The target is a filamin-C-like protein from Euteleostomi, possibly a single domain of it.

Target sequence: GNMSVTVCHGGDPIPKSPFNISVAPPLDINKVKVQGLNNKVDVGKDEEFSISTREAGGQGKLEVKITSPSRRPIPCKLESGSANELHSVKYIPPEEGQYRVDIVYDGNPVPGSPFSVEGVMPPDPSKVRD

Starting nanobody, numbered sequentially along the chain: QVQLQESGGGLVQAGGSLRLSCAASGNTEGLNIMGWYRQAPGKEREFVAAILRKGITEYADSVKGRFTISRDNAKNTVYLQMNSLKPEDTAVYYCSSTAYDYWGQGTQVTVSS

Predicted complex (target, then binder):
């Protein structure tokens, strides 16, 4: 079947009423903003960042790919608001090292992409008092 | 099934304030992105504000600095504090969540000059 080429895939984009737009505004990639994408994260911990595409125009195709330190794509979950204005990306970093986060909107890398994120092992609280 | 119940609308003078609430009930597990949208007579429904469960927010430019979205995750309730209201804020305000494509009856906000 026709699988999404992104590692991170949102749900079906339906229905769009009452937000149906017959004519797409011109693309302005500089209106795409990434928030909460930490440059250092704990291995094994649920992580979440957001992407605002409000007023970015275009066709609205958002793609997110997270690549592990061992150079493999890792799963992520993309959720989008009712007006396609705000998106949540969740993932769990599986290993220590440098991650690459590619965010592409209508085929264009967003400002700052690709992002670099460091995965670190969290402190082990069971060893603090021994 | 999830039910969304908006409340807090009313008639207010320009410059005044209102606080809207959106209470979610039923199967609320997994609700993440919640938002406020509005529709004035003869206009298309437009985005006002949205908030993630973890507190990240987004606002339409027309309301930034005047409106504040917040949420109480324990109560599954999202709030919209609307300050410095203007006649152009007059609309029916709707709450929505990404988990559901339902739009409730909304709550009317009318701002008189």
């Amino acid at each position: 079947g026709n699988m999404s080429v992104t590692v991170c895939h949102g749900g079906d984009p339906i229905p769009k009423s009452p937000f149906n737009i017959s004519v797409a505004p011109p693309l302005d990639i500089n209106k795409v903003k990434v928030q909460g994408l930490n440059n250092k994260v704990d291995v094994g911990k649920d992580e979440e960042f957001s992407i605002s595409t409000r007023e970015a125009g275009g066709q609205g195709k958002l793609e997110v790919k997270i690549t592990s330190p061992s150079r493999r794509p890792i799963p992520c979950k993309l959720e989008s608001g009712s007006a396609n204005e705000l998106h949540s990306v969740k993932y769990i970093p599986p290993e220590e090292g440098q991650y690459r986060v590619d965010i592409v909107y209508d085929g264009n890398p967003v400002p700052g992409s690709p992002f670099s994120v460091e995965g670190v092992m969290p402190p082990d609280p069971s060893k603090v008092r021994d | 099934q999830v039910q969304l119940q908006e409340s807090g609308g009313g008639l207010v003078q320009a410059g005044g304030s209102l606080r809207l609430s959106c209470a979610a009930s039923g199967n609320t597990e997994g609700l993440n992105i919640m938002g406020w949208y509005r529709q004035a007579p003869g206009k298309e429904r437009e985005f006002v504000a949205a908030i993630l469960r973890k507190g990240i927010t987004e606002y339409a430019d027309s309301v930034k600095g005047r409106f504040t979205i917040s949420r109480d995750n324990a109560k599954n309730t999202v709030y919209l504090q609307m300050n410095s209201l203007k006649p152009e804020d007059t609309a029916v305000y709707y709450c929505s969540s990404t988990a559901y494509d339902y739009w409730g009856q909304g709550t009317q906000v009318t701002v008189s000059s």

All structures and binding outcomes described here are computational predictions, and none comes from an assay.

## Round 1

Leu52Tyr, in the binder's CDR2, is predicted to bind much more weakly. Leucine rests against Ser88 on a target strand. Tyrosine keeps that contact and reaches the target's Ser50, but the binder's Ile33, Phe47 and Ile56 lose touch with target Ser80, Glu85 and Ser50, respectively. The larger ring probably displaces its neighbours. The starting design remains the parent sequence.

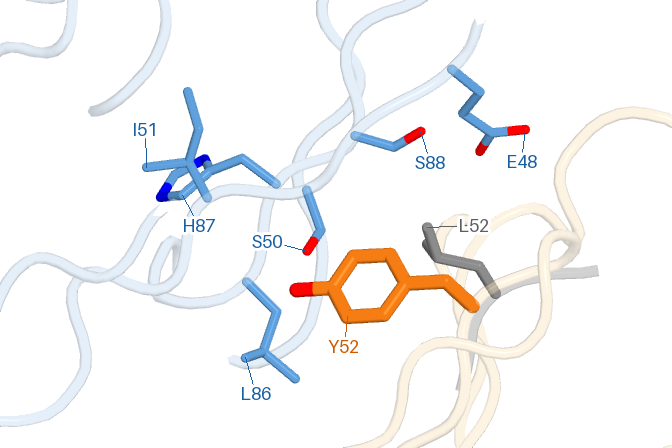
Leu52Tyr near target Ser50 and Ser88, with the old side chain gray, the new one orange and target residues blue. Only one of the repeated predictions is pictured each time, with dashes for its possible hydrogen bonds; a bond that most other predictions lack is treated as absent in the text.

## Round 2

Ile33Thr in CDR1, with Ser97Gly and Thr98Ser in CDR3, is predicted to destabilize the complex severely. In the parent, Ile33 lies across target residues Glu79 to Gly81, His87 and Ser88. Thr98 meets the target's Ser80 and Gly81, and Ser97 grazes its Ser82. Each swap shrinks a side chain, plausibly loosening the fit, but the variant cannot be placed reliably.

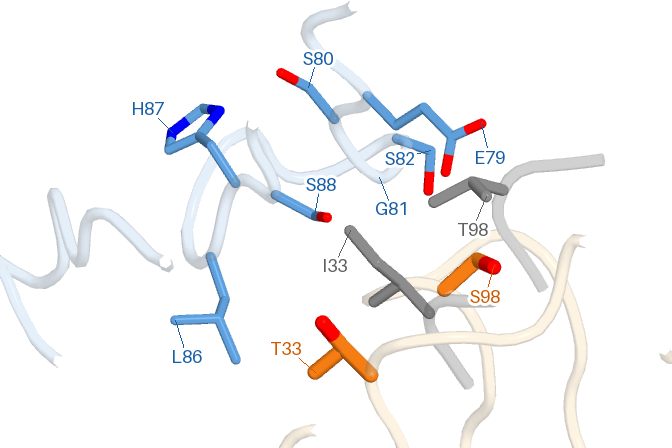
Ile33Thr and Thr98Ser beside target Ser80, Gly81 and His87.

## Round 3

Leu52Arg makes the nanobody far less likely to bind, by the model. No dependable binding position emerges. As with tyrosine, a longer side chain may be hard to accommodate where leucine meets the target's Ser88.

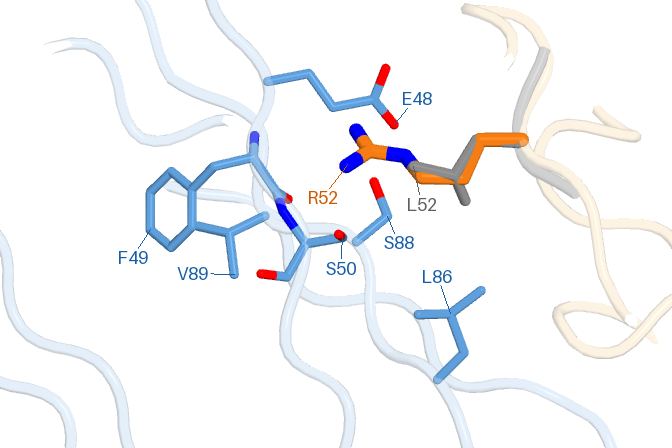
Leu52Arg laid onto the parent's pose, near target Glu48, Ser50 and Ser88.

## Round 4

Asn32His, in CDR1, is predicted to be harmful. The asparagine hydrogen-bonds to the target's Glu48, Glu79 and Ser88, whereas histidine only leans against target Lys90. A compact amide can both donate and accept hydrogen bonds, and the ring apparently cannot reproduce its geometry among these polar residues.

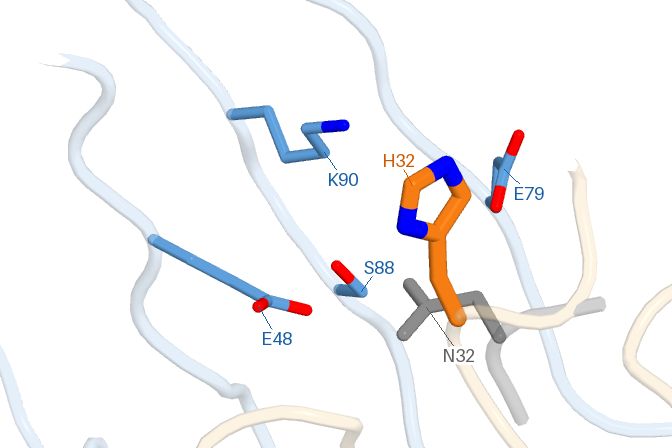
Asn32His among target Glu48, Glu79, Ser88 and Lys90.

## Round 5

Together, the CDR2 swaps Leu52Trp, Glu58Pro and Tyr59Leu are predicted to weaken binding greatly. The parent's Glu58 forms a salt bridge with target Arg54, hydrogen-bonds to target Ser52 and touches target Leu86. Proline offers neither the charge nor the polar side chain, and tryptophan again adds bulk at binder position 52. Tyr59 binds target Arg54 through its backbone, which leucine could in principle do too. The variant's placement is uncertain, and the effects cannot be separated.

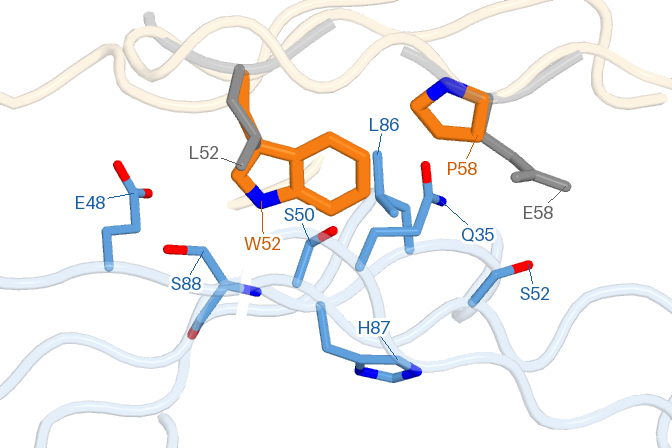
Leu52Trp and Glu58Pro laid onto the parent's pose, near target Ser50, Ser52 and Leu86.

## Round 6

In CDR3, the combination of Ser97Leu, Thr98Leu and Asp101Val is predicted to be very harmful. The parent's Ser97 and Thr98 sit by the target's Ser80 to Ser82 loop, while Asp101 has no persistent partner. These small, polar target residues probably offer little to hydrophobic replacements, although the model finds no trustworthy arrangement in which to check this.

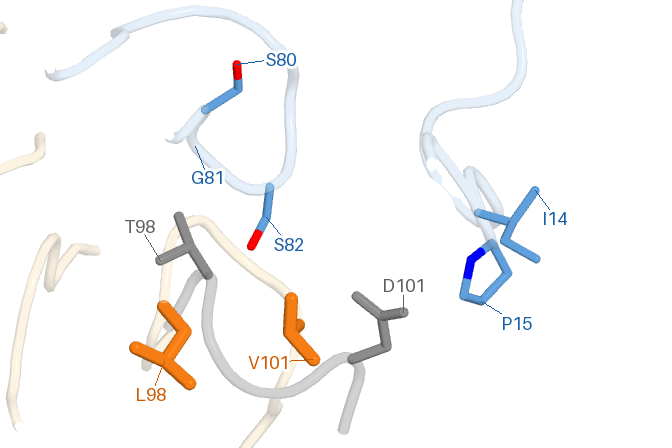
Thr98Leu and Asp101Val laid onto the parent's pose, by target Ser80, Gly81 and Ser82.

## Round 7

With Asn32His, Ile33Leu and Glu58Asp, the binder is predicted to bind far more weakly. Its position on the target becomes uncertain. Histidine already gives up hydrogen bonds on its own, and the larger decline here suggests that the conservative swaps add to the cost. Leucine branches differently from isoleucine, and the shorter aspartate may fall short of the target's Arg54.

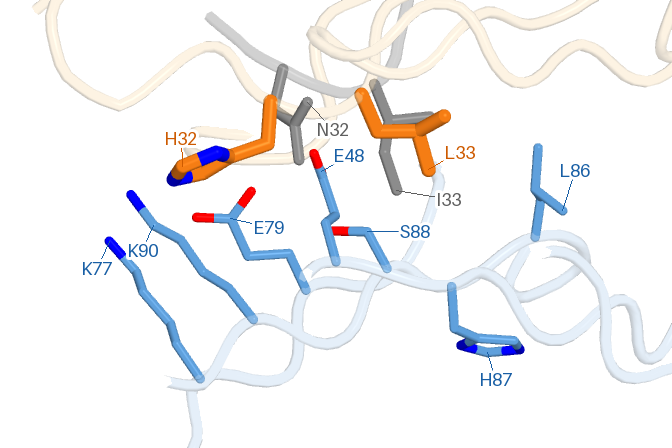
Ile33Leu and Asn32His near target Glu48, Glu79, His87 and Ser88.

## Round 8

A variant carrying Asn32Phe, Ile56Thr and Glu58Tyr is much less likely to bind, by the model. Aromatic rings replace both the amide that bonds to target Glu48, Glu79 and Ser88 and the carboxylate paired with target Arg54. Threonine also shortens the CDR2 side chain lying against target Gln35 and Ser50. Lost polar interactions are a plausible cause, but no reliable complex is available to confirm it.

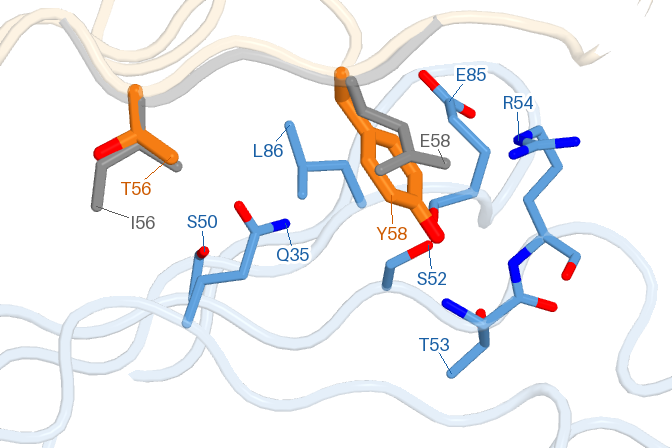
Glu58Tyr and Ile56Thr laid onto the parent's pose, near target Gln35, Ser50 and Arg54.

## Round 9

Ile33Trp, Ile56Gly and Ser96Thr are jointly predicted to destabilize the complex strongly. The model cannot settle on a bound arrangement. Tryptophan may crowd the patch that Ile33 covers, and glycine removes the side chain facing target Gln35 and Ser50. In CDR3, threonine's extra methyl group could disturb the hydrogen bond from Ser96 to the target's Ser82.

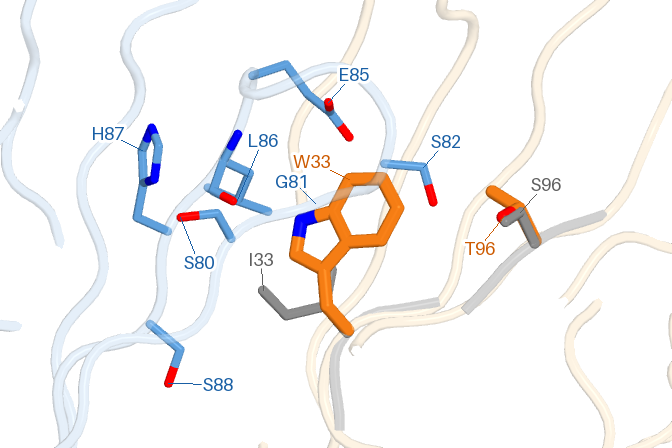
Ile33Trp and Ser96Thr laid onto the parent's pose, near target Gly81, Ser82 and His87.

## Round 10

Ile33Ser alone is predicted to be highly harmful. Serine is too small to cover what isoleucine does around the target's Gly81, His87 and Ser88, and the variant has no well-defined position. This isolated swap suggests that isoleucine's hydrophobic bulk helps seat the binder. The parent is still the starting sequence.

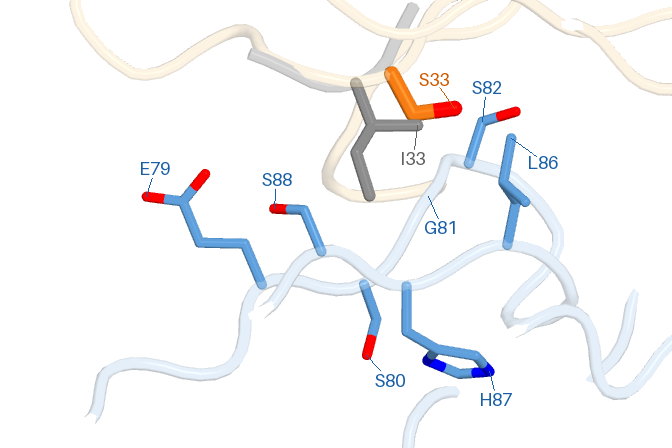
Ile33Ser beside target Glu79, Gly81, His87 and Ser88.

## Round 11

The CDR2 swaps Leu52Asn, Ile56Gln and Tyr59Glu are together predicted to stabilize the complex. The binder shifts, and Asn52 hydrogen-bonds to target Ser50 in place of leucine's contact with Ser88. Gln56 stays against target Gln35 and adds a hydrogen bond to the backbone of target Gly36. Glu59 only brushes target Arg54, without the former backbone bond.

The binder's Asn32 trades its hydrogen bonds to target Glu48 and Glu79 for one to the backbone of target Phe49, while nestling against Glu48 and Ser88. Ile33 loses contact with target Ser80. The new amides plausibly suit this polar surface, though no swap is tested alone. This variant becomes the parent sequence.

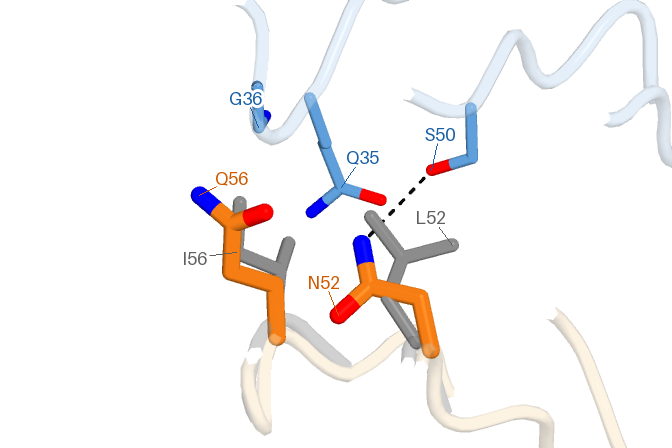
Ile56Gln and Leu52Asn near target Gln35, Gly36 and Ser50, with the old binder laid onto the new pose.

## Round 12

Adding Gly30Leu in CDR1, Glu59Met in CDR2 and Thr98Ala in CDR3 gives a design predicted to bind more tightly. The swapped residues themselves explain little. Leu30 loses glycine's backbone hydrogen bond to target Lys90, Met59 still only skims target Arg54, and Ala98 gives up threonine's backbone bond with target Gly81.

The likelier source of the gain is the binder's Ala99, which now pairs its backbone with those of target Ser80 and Gly81 and touches target His87. CDR3 may therefore sit better against this loop, even as Asn32 fits less closely against target Ser88. All three swaps are carried forward.

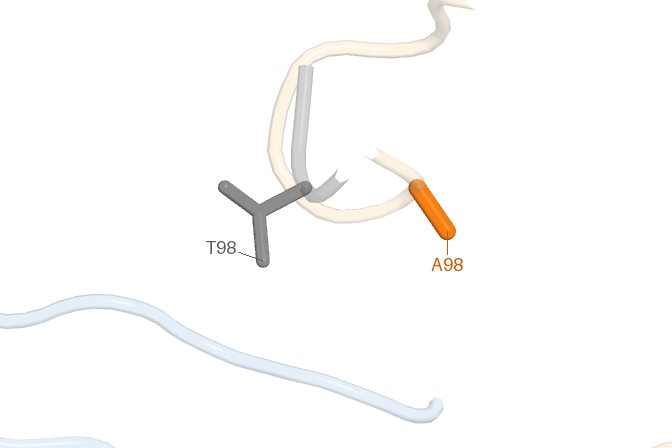
Thr98Ala with the old binder laid onto the new pose and no target residue close enough to be drawn.

## Round 13

Ala99Glu, in CDR3, is predicted to be helpful. Glutamate keeps the backbone bond with target Gly81, though not the one with Ser80 or the contact with His87. Its longer side chain lies along the target's Glu79, Ser80 and Ser88 and hydrogen-bonds to Ser88. That reach and polarity seem to outweigh having the acidic Glu79 nearby. Elsewhere, the binder's Leu30 gains a backbone bond to target Lys90, while Tyr100 leaves target Ser88. Glu99 joins the parent sequence.

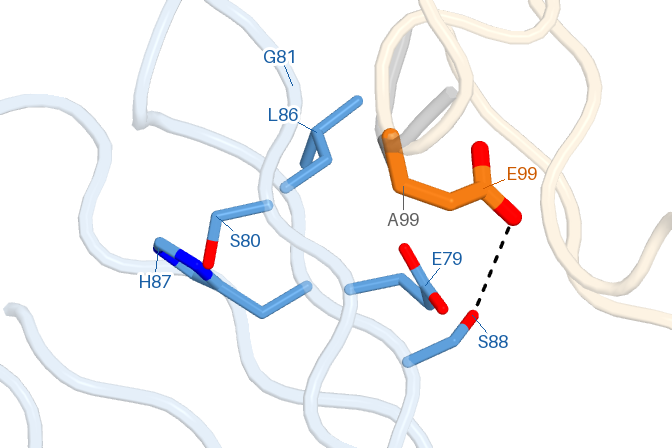
Ala99Glu beside target Glu79, Ser80, Gly81 and Ser88.

## Round 14

Leu30Ile, Gln56Ile and Ala98Thr leave the nanobody far less likely to bind, by the model. Isoleucine at binder position 56 lacks the amide for hydrogen bonding to target Gly36. The other swaps put branching next to the backbone, where Leu30 bonds to target Lys90 and Ala98 passes target Ser80 and Gly81. Ile56 and Thr98 both occur in the starting design, so their effect may depend on context. With no credible placement, the cause stays unresolved and the parent is kept.

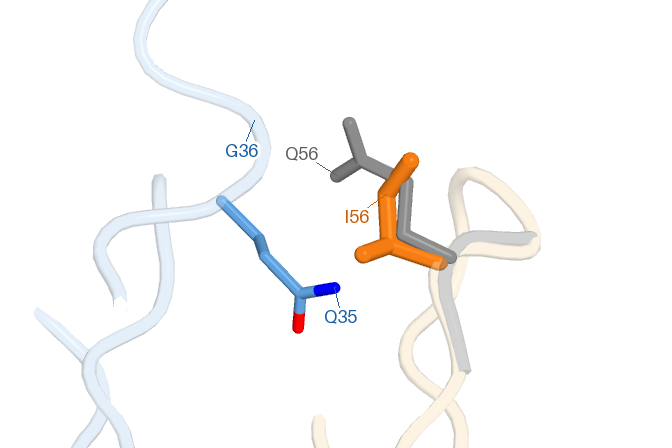
Gln56Ile laid onto the parent's pose, near target Gln35 and Gly36.

## Round 15

The set Asn52Tyr, Thr57Gln and Glu99Asn is predicted to destabilize the complex substantially. Tyr52 loses the hydrogen bond to target Ser50 and finds no lasting partner. The shorter Asn99 makes only glancing contacts, without the bonds to target Gly81 and Ser88. In CDR2, Gln57 preserves threonine's backbone bond to target Gln35.

The binder's Leu30, Asn32 and Ile33 also lose their links to target Lys90, Phe49 and Ser50, respectively. New hydrogen bonds from Asn32 to target Glu48 and from Glu58 to target Gln35 apparently do not compensate.

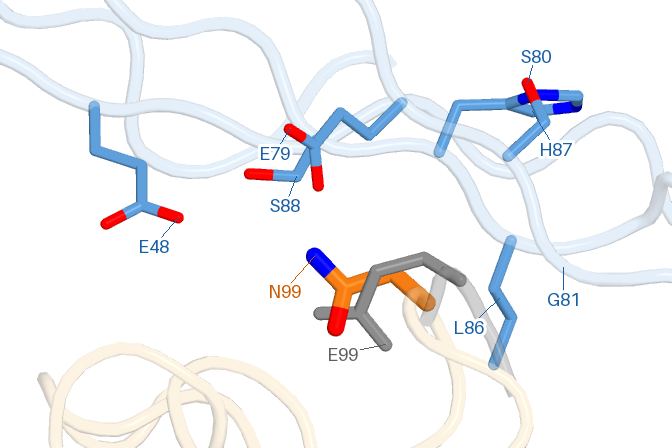
Glu99Asn near target Glu79, Gly81 and Ser88.

## What the predictions favor

The best design comes from round 13. It carries Gly30Leu, Leu52Asn, Ile56Gln, Tyr59Met, Thr98Ala and Ala99Glu, has a confidently modelled interface, and is predicted to bind much more tightly than the starting nanobody.

Final sequence: QVQLQESGGGLVQAGGSLRLSCAASGNTELLNIMGWYRQAPGKEREFVAAINRKGQTEMADSVKGRFTISRDNAKNTVYLQMNSLKPEDTAVYYCSSAEYDYWGQGTQVTVSS

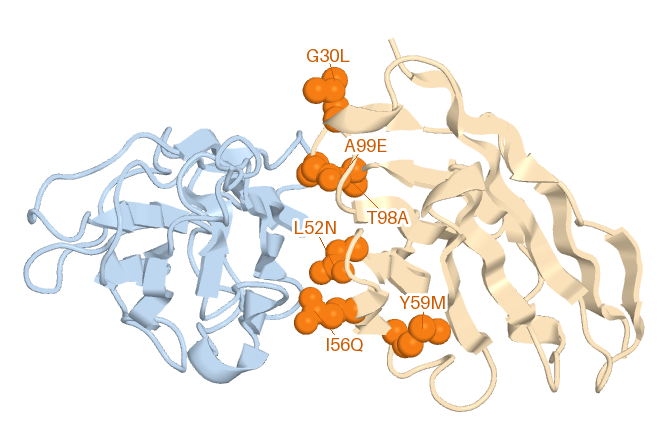
The final complex, with the target pale blue, the binder pale orange and side chains that differ from the start as orange spheres.

Against this largely polar surface, the predictions favor well-placed hydrogen bonding around a hydrophobic anchor. That anchor is the binder's Ile33, which finally rests on target Ser50, Leu86 and His87. Beside it, the small amide of Asn32 serves target Phe49 and Ser88. Glutamate at binder position 99 reaches target Ser88 while its backbone pairs with target Gly81, and the binder's Asp101 bonds to target Ser82.

In CDR2, the favored design has amides at positions 52 and 56, facing target Ser50 and Gly36, although these are only introduced together. It also has complementary charges, with Glu58 opposite target Arg54 and the untested Arg53 opposite target Glu48.

The single swaps argue against tyrosine or arginine at binder position 52, histidine at 32 and serine at 33. The combined swaps more tentatively discourage replacing Glu58, shortening Glu99 or adding hydrophobic side chains to CDR3.